# Antibody Fv variants against a small CPxCG-related zinc finger protein

The target is a small CPxCG-related zinc finger protein from bacterium BMS3Bbin02.

Target sequence: MRCPYCDESGPRPEMHGHLTDDHPDKVVTETSWGRRFMELQCPECDESHRTEVKPRNTDPTFLEEHYRAIRLVAFDMFLYHWQDHHDQETKNE

Starting Fv, each chain numbered sequentially: VH: EVQLLESGGGLVQPGGSLRLSCAVSGITIRDYMMNWVRQAPGKGLEWIGIIGRIGKTKYATWAKGRFTISRDNSKNTVYLQMNSLRAEDTAVYYCARNDLRRRIFRSMDLWGQGTLVTVSS VL: DIQMTQSPSSVSASVGDRVTITCQSSPSISSYYLSWYQQKPGKAPKLLIYEASRLQSGVPSRFSGSGSGTDFTLTISSLQPEDFATYYCGGREPNSMVTTFGGGTKVEIK

Predicted structure:
Amino acid sequence: MRCPYCDESGPRPEMHGHLTDDHPDKVVTETSWGRRFMELQCPECDESHRTEVKPRNTDPTFLEEHYRAIRLVAFDMFLYHWQDHHDQETKNE
Amino acid sequence: EVQLLESGGGLVQPGGSLRLSCAVSGITIRDYMMNWVRQAPGKGLEWIGIIGRIGKTKYATWAKGRFTISRDNSKNTVYLQMNSLRAEDTAVYYCARNDLRRRIFRSMDLWGQGTLVTVSS
Amino acid sequence: DIQMTQSPSSVSASVGDRVTITCQSSPSISSYYLSWYQQKPGKAPKLLIYEASRLQSGVPSRFSGSGSGTDFTLTISSLQPEDFATYYCGGREPNSMVTTFGGGTKVEIK
């Protein structure tokens, strides 16, 4: 499968890792009524995925691994959405 | 150097149609989302719509039904089809990119120089 | 489609002045999608600020952006002759690809 954002390609497990590590900027942090969320917006439609973030540990190494874990889940859900709604639509030339 | 160049503008009568082109040079458009934006003489910027890299489109509410964006990656070109034109559609029409490969991708970081469309009897 | 209310519509200022331009959205928007553009007469717009506060490459440090939610600000700390132009904010609806521009602010020499 081809990356939704760049020219990288590969099987789904490799694409999932690529998205998580090479596109961290696609997952944004939002605050809504004092609550923090991390959000991933589909680049081709209005679908998005949000996860509330309440880290209890302020150690920088823990926070980075915690945020990476949230990105990993977000991109896994995103890949299911992308494969179901957009891979078939790319055949319309 | 990457450049966007709009073309196809000109004089058209009310009720007429016109297709604008946005040709990209210096890089392939495969990783771009492309916007069309217009500016009437002496007025502000008005967003028309966007086409994603796989061809999904979204439009401003006022533009739906009259304006259609398409892309041809083999020609490195994006199009704006305008139908049922009115005098208030007189404007300079710009194309502008979102580069999905880069952090700046949520903003229009590169614009063409625009093409003038005049709708007049 | 969101509303982006930009103020003032024009400002007359001297070289060296501090200029502040505001943009107010309804509803609130993500600062990640808030951009500022500069346009000189007869030219295409040029991106100045992305993600509400990040300077585009090549933009002088006298430009700064701030804000979140519904209220965003572009500041020119010491106006220079080349800064006389029209400035636009552009924002994107939550969970949407739709972009809306503010009405513009013309910065004129006094």

All structures and binding outcomes here are computed predictions, and none has been measured.

## Heavy p.Arg30Pro + p.Arg53Pro

Heavy p.Arg30Pro + p.Arg53Pro sharply reduces predicted binding, leaving no reliable pose. Both arginines lie near the like-charged target Arg2, but heavy Arg53 in CDR-H2 also hydrogen-bonds to the target's Cys3 and Pro4 backbone and, through its own backbone, to Glu44. Proline cannot donate hydrogen bonds and may distort either loop.

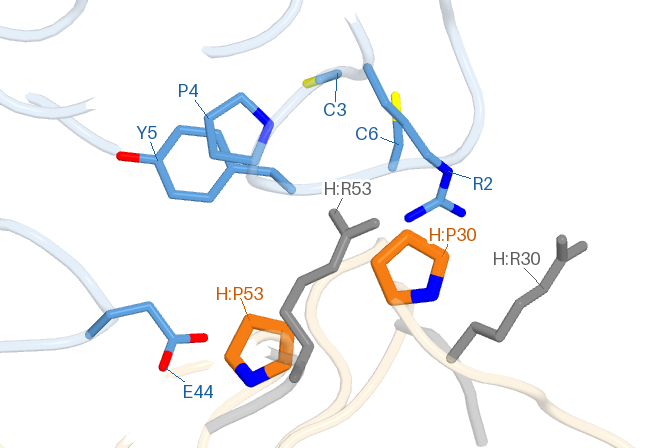
Heavy p.Arg30Pro + p.Arg53Pro on the starting pose near target Arg2, Cys3, Pro4 and Glu44, with old side chains gray, new ones orange and target residues blue. The close-ups each come from a single predicted structure, whose polar contacts are dashed; the text counts only contacts that most of the models share.

## Heavy p.Lys56Arg + p.Leu100Ser

Heavy p.Lys56Arg + p.Leu100Ser gives a far poorer predicted binder that cannot be confidently placed. Arginine keeps the charge that pairs heavy Lys56 with target Glu89. Serine, however, lacks the hydrophobic bulk that CDR-H3 Leu100 rests against target Tyr5, making it the likelier cause.

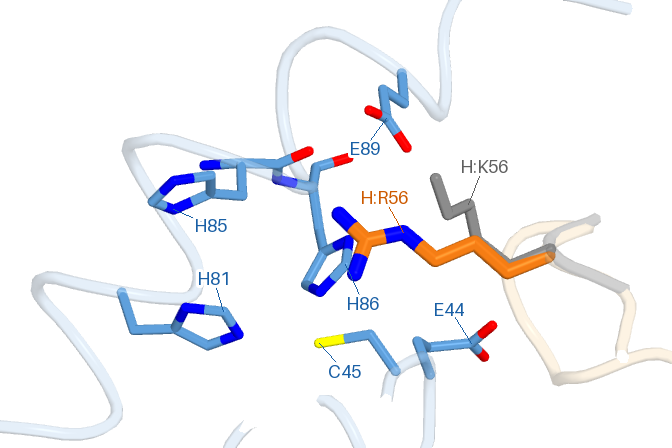
Heavy p.Lys56Arg on the starting pose near target Glu44 and Glu89.

## Heavy p.Ile54Phe + p.Phe105Thr

With heavy p.Ile54Phe + p.Phe105Thr, predicted binding is greatly reduced and the pose becomes uncertain. Heavy Ile54 nestles among target Glu44 and the helical Trp82, His86 and Thr90, where a ring may not fit. Threonine may also forfeit heavy Phe105's packing against target Lys26.

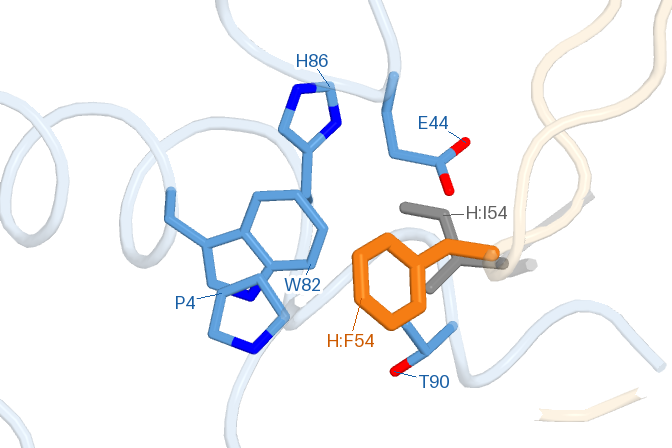
Heavy p.Ile54Phe on the starting pose near target Glu44, Trp82, His86 and Thr90.

## Heavy p.Ile54Leu + p.Lys56Ser

Heavy p.Ile54Leu + p.Lys56Ser improves predicted binding and becomes the parent sequence. Leucine keeps isoleucine's contacts except target Thr90. Serine trades the salt bridge to target Glu89 for hydrogen bonds to Glu44's backbone and side chain, while light Met97 loses target Cys45. Better engagement of Glu44 may outweigh these losses, though neither substitution is tested alone.

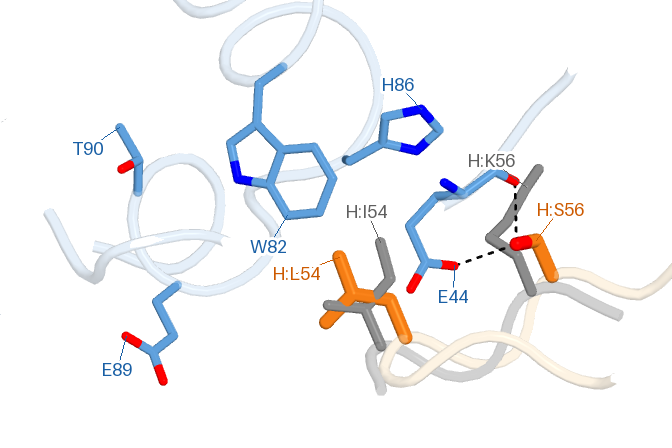
Heavy p.Ile54Leu + p.Lys56Ser near target Glu44, Trp82, His86 and Glu89.

## Heavy p.Arg103Pro

Predicted binding is strongly reduced by heavy p.Arg103Pro. This CDR-H3 arginine lies against target Asp25, which proline only grazes. Removing positive charge beside an aspartate and constraining the loop could both contribute.

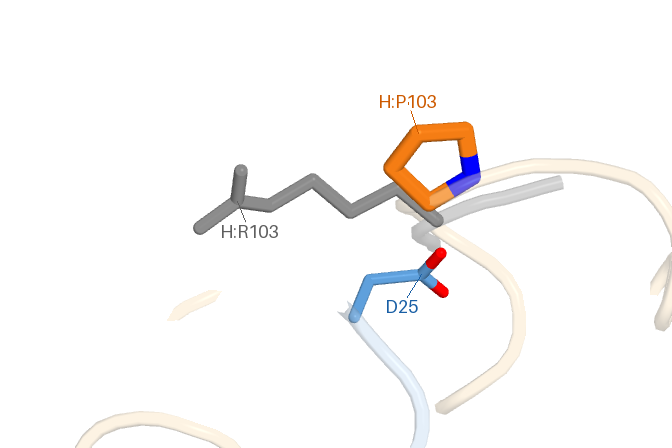
Heavy p.Arg103Pro beside target Asp25.

## Heavy p.Arg53Asn

Heavy p.Arg53Asn is a much poorer predicted binder, with no dependable pose. Asparagine is polar but probably too short to reproduce arginine's hydrogen bonds to the target's Cys3 and Pro4 backbone, or its packing against Pro4. Those contacts appear to outweigh any repulsion from target Arg2.

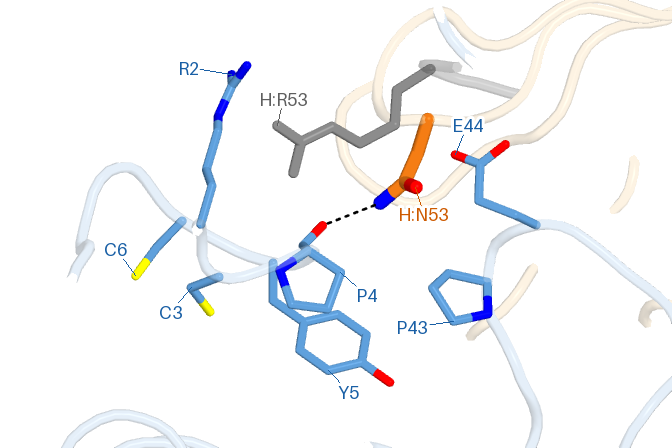
Heavy p.Arg53Asn near target Arg2, Cys3, Pro4 and Glu44.

## Heavy p.Ile104Phe + light p.Met97Arg

Heavy p.Ile104Phe + light p.Met97Arg leaves predicted binding essentially unchanged, so the parent sequence stays. Neither residue at heavy 104 contacts the target consistently. In CDR-L3, arginine packs against target Glu44, which methionine only brushes, and the heavy Gly55 and Ser56 backbones gain hydrogen bonds to Glu44, all without net benefit.

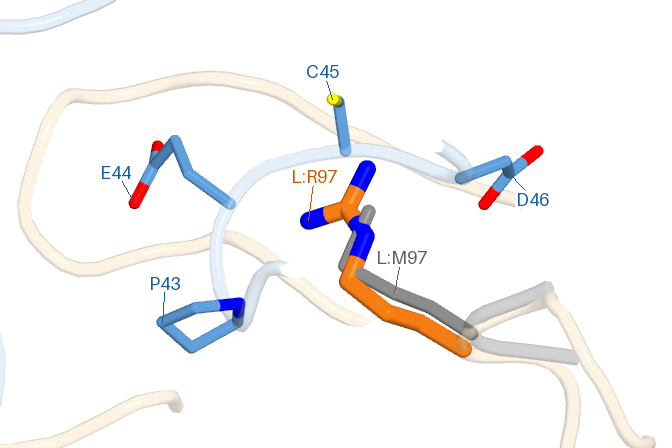
Light p.Met97Arg near target Pro43, Glu44 and Asp46.

## Light p.Tyr32Arg

Light p.Tyr32Arg reduces predicted binding severely, and no trustworthy pose emerges. The CDR-L1 tyrosine covers Val28 on a target strand, a nonpolar surface that probably suits a ring better than a flexible, charged side chain.

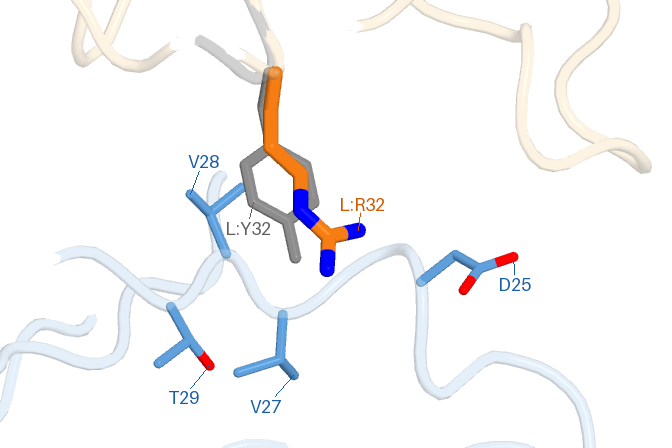
Light p.Tyr32Arg near target Val28 and Thr29.

## Heavy p.Arg30Ser

Predicted binding is about the same with heavy p.Arg30Ser, which is not kept. In the parent sequence, this CDR-H1 arginine forms a salt bridge with target Asp7 but presses against target Arg2. Serine only skims Arg2, so lost attraction and relieved repulsion may cancel.

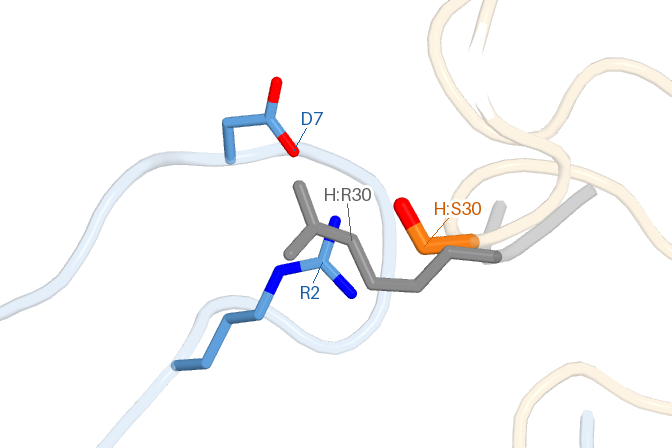
Heavy p.Arg30Ser near target Arg2 and Asp7.

## Heavy p.Arg106Tyr

Heavy p.Arg106Tyr makes a poorer predicted binder. The CDR-H3 arginine hydrogen-bonds to the backbone of target Asp25 and Lys26, whereas tyrosine packs against target Val28. The nonpolar contact apparently does not repay the lost polar anchoring.

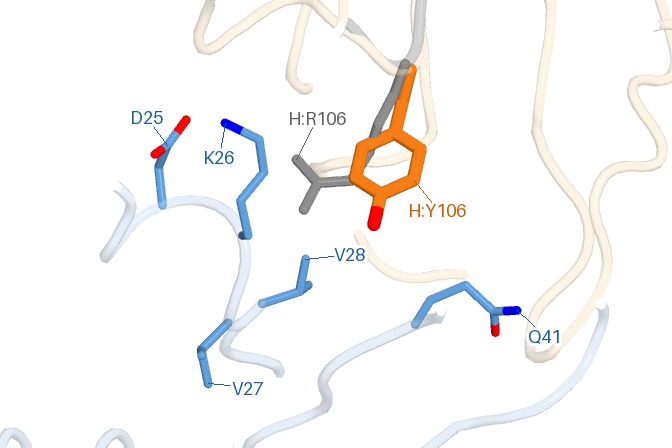
Heavy p.Arg106Tyr near target Asp25, Lys26 and Val28.

## Heavy p.Leu100Thr + light p.Tyr33His

Under heavy p.Leu100Thr + light p.Tyr33His, predicted binding is much reduced and the pose is unresolved. Heavy Leu100 packs against target Tyr5, and light Tyr33 against target Val28. Both replacements are smaller and more polar, so either patch could suffer.

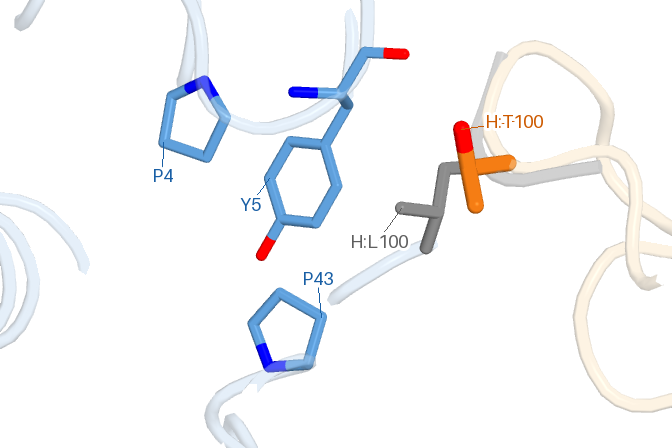
Heavy p.Leu100Thr on the parent pose near target Pro4, Tyr5 and Pro43.

## Heavy p.Arg53Asn + p.Arg101Leu

Heavy p.Arg53Asn + p.Arg101Leu yields a far poorer predicted binder without a credible pose. Heavy Arg101 packs against target Cys6 and shares a backbone hydrogen bond with target Tyr5. Because p.Arg53Asn alone is so damaging, leucine's own effect remains unknown.

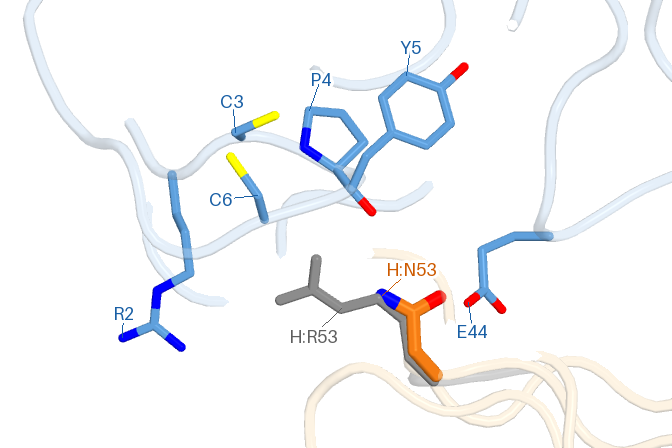
Heavy p.Arg53Asn on the parent pose near target Cys3, Pro4 and Glu44.

## Heavy p.Ser56Tyr + p.Leu100Thr

Heavy p.Ser56Tyr + p.Leu100Thr markedly reduces predicted binding, again without a clear pose. Tyrosine may disturb serine's hydrogen bonds to target Glu44. However, every variant with a small polar residue at heavy 100 fares this way, which suggests lost packing against target Tyr5, although none isolates it.

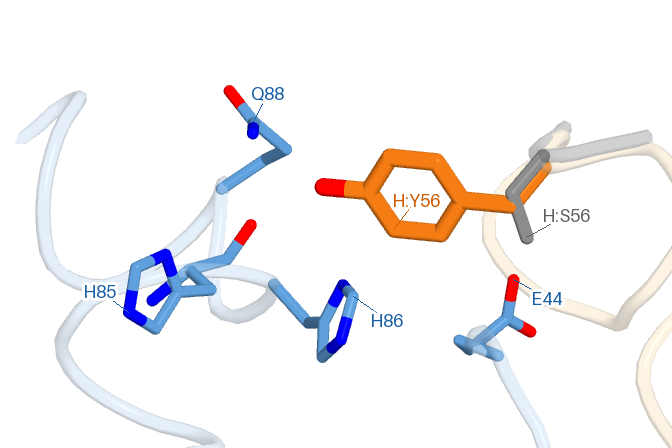
Heavy p.Ser56Tyr on the parent pose near target Glu44 and His86.

## Heavy p.Gly52Ser + light p.Met97Phe

Heavy p.Gly52Ser + light p.Met97Phe is a better predicted binder and becomes the parent sequence. Serine hydrogen-bonds to target Glu44 and phenylalanine packs against target Gln41 and Pro43, firming up marginal contacts. Either could offset the accompanying losses: heavy Ser56's bond to the target Glu44 side chain, heavy Lys58's salt bridge with target Asp46, and heavy Arg106's bond to target Lys26.

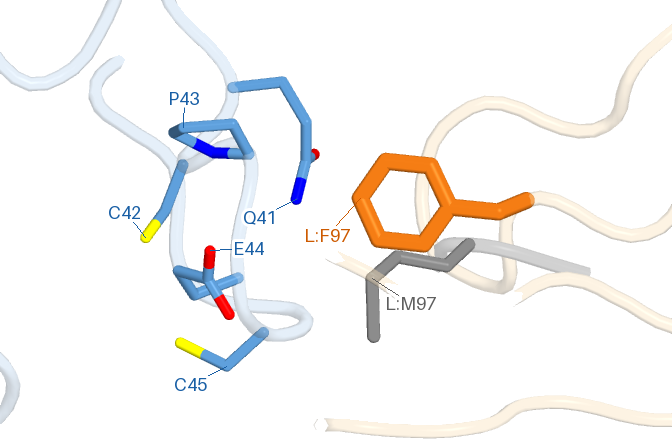
Light p.Met97Phe near target Gln41, Pro43 and Glu44.

## Heavy p.Ile104Phe + light p.Tyr33Arg

Predicted binding is heavily reduced with heavy p.Ile104Phe + light p.Tyr33Arg. Arginine exchanges tyrosine's packing against target Val28 for a salt bridge with target Glu39, and heavy Lys58 regains target Asp46. Heavy Phe104 still makes no lasting contact and appeared earlier in a neutral variant, so uncovering Val28 is the likelier cause.

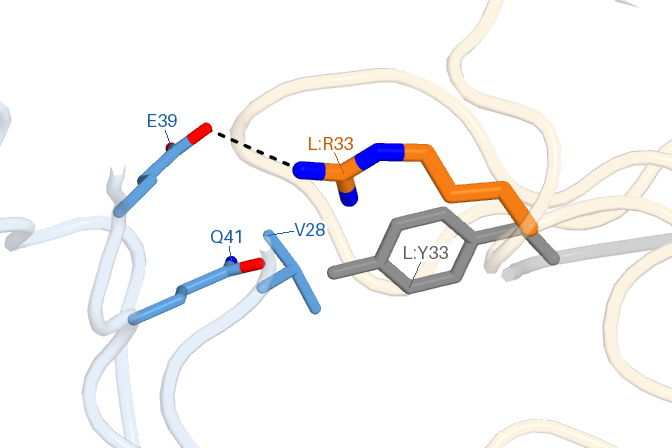
Light p.Tyr33Arg near target Val28, Glu39 and Gln41.

## Heavy p.Ile104Leu + light p.Ser96Asp

Heavy p.Ile104Leu + light p.Ser96Asp produces a much poorer predicted binder. Neither position steadily touches the target, before or after. Heavy Arg53 loses its backbone bond to target Glu44 while heavy Lys58 regains target Asp46, but these shifts do not readily explain so large a drop.

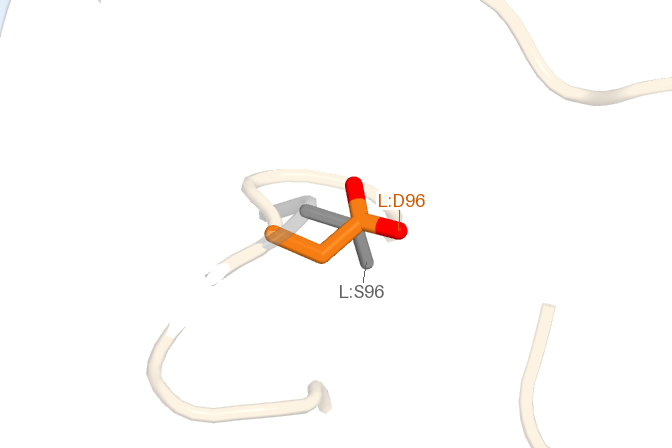
Light p.Ser96Asp, with no target residue close enough to draw.

## Heavy p.Ser56His

Predicted binding is improved by heavy p.Ser56His, which is kept. Histidine retains serine's hydrogen bond to the target Glu44 backbone and adds bonds to Glu44 and Glu89, plausibly through its longer reach. Heavy Arg53 gains a salt bridge with target Glu93, and heavy Leu54 trades target His86 for Thr90 and Glu93.

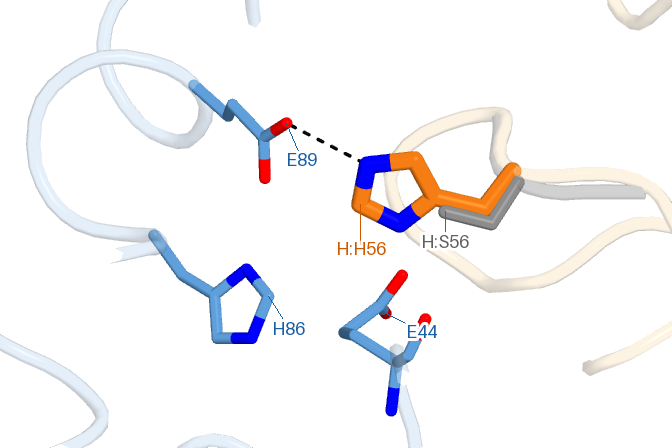
Heavy p.Ser56His near target Glu44, His86 and Glu89.

## The resulting design

The best design carries heavy p.Gly52Ser + p.Ile54Leu + p.Lys56His and light p.Met97Phe. It is a far better predicted binder than the starting Fv, with a confidently modelled interface.

Resulting Fv: VH: EVQLLESGGGLVQPGGSLRLSCAVSGITIRDYMMNWVRQAPGKGLEWIGIISRLGHTKYATWAKGRFTISRDNSKNTVYLQMNSLRAEDTAVYYCARNDLRRRIFRSMDLWGQGTLVTVSS VL: DIQMTQSPSSVSASVGDRVTITCQSSPSISSYYLSWYQQKPGKAPKLLIYEASRLQSGVPSRFSGSGSGTDFTLTISSLQPEDFATYYCGGREPNSFVTTFGGGTKVEIK

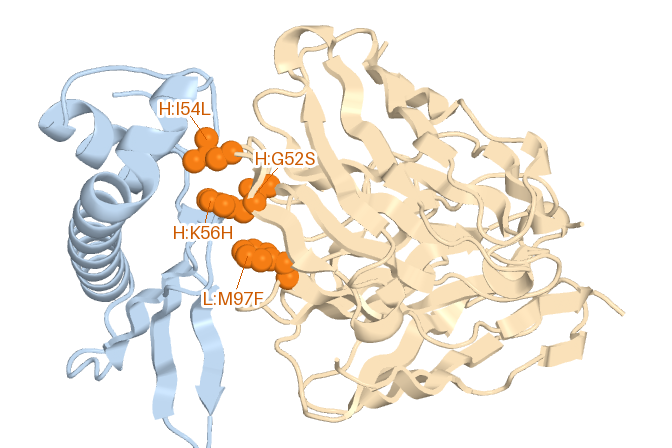
The whole complex, with the target pale blue, the binder pale orange and side chains differing from the start as orange spheres.

## What the target wants from a binder

The predictions favor surrounding target Glu44 with CDR-H2 hydrogen bonds, using serine at heavy 52 and histidine at heavy 56, which also reaches target Glu89. Between them, they favor arginine at heavy 53 for the target's Cys3 and Pro4 backbone, and an aliphatic side chain at heavy 54 against target Trp82.

In CDR-H3, they favor keeping Arg103 and Arg106 beside target Asp25 and, less certainly, Leu100 against target Tyr5. In the light chain, they favor Tyr32 and Tyr33 over target Val28, with Phe97 against target Pro43 supported only as part of a pair. Heavy 30 tolerates serine.

They disfavor shortening heavy Arg53, putting proline into the contacting heavy loops, and replacing the light tyrosines with arginine, even when a new salt bridge results. Positions without direct contacts, such as heavy 104 and light 96, cannot be assumed free to change.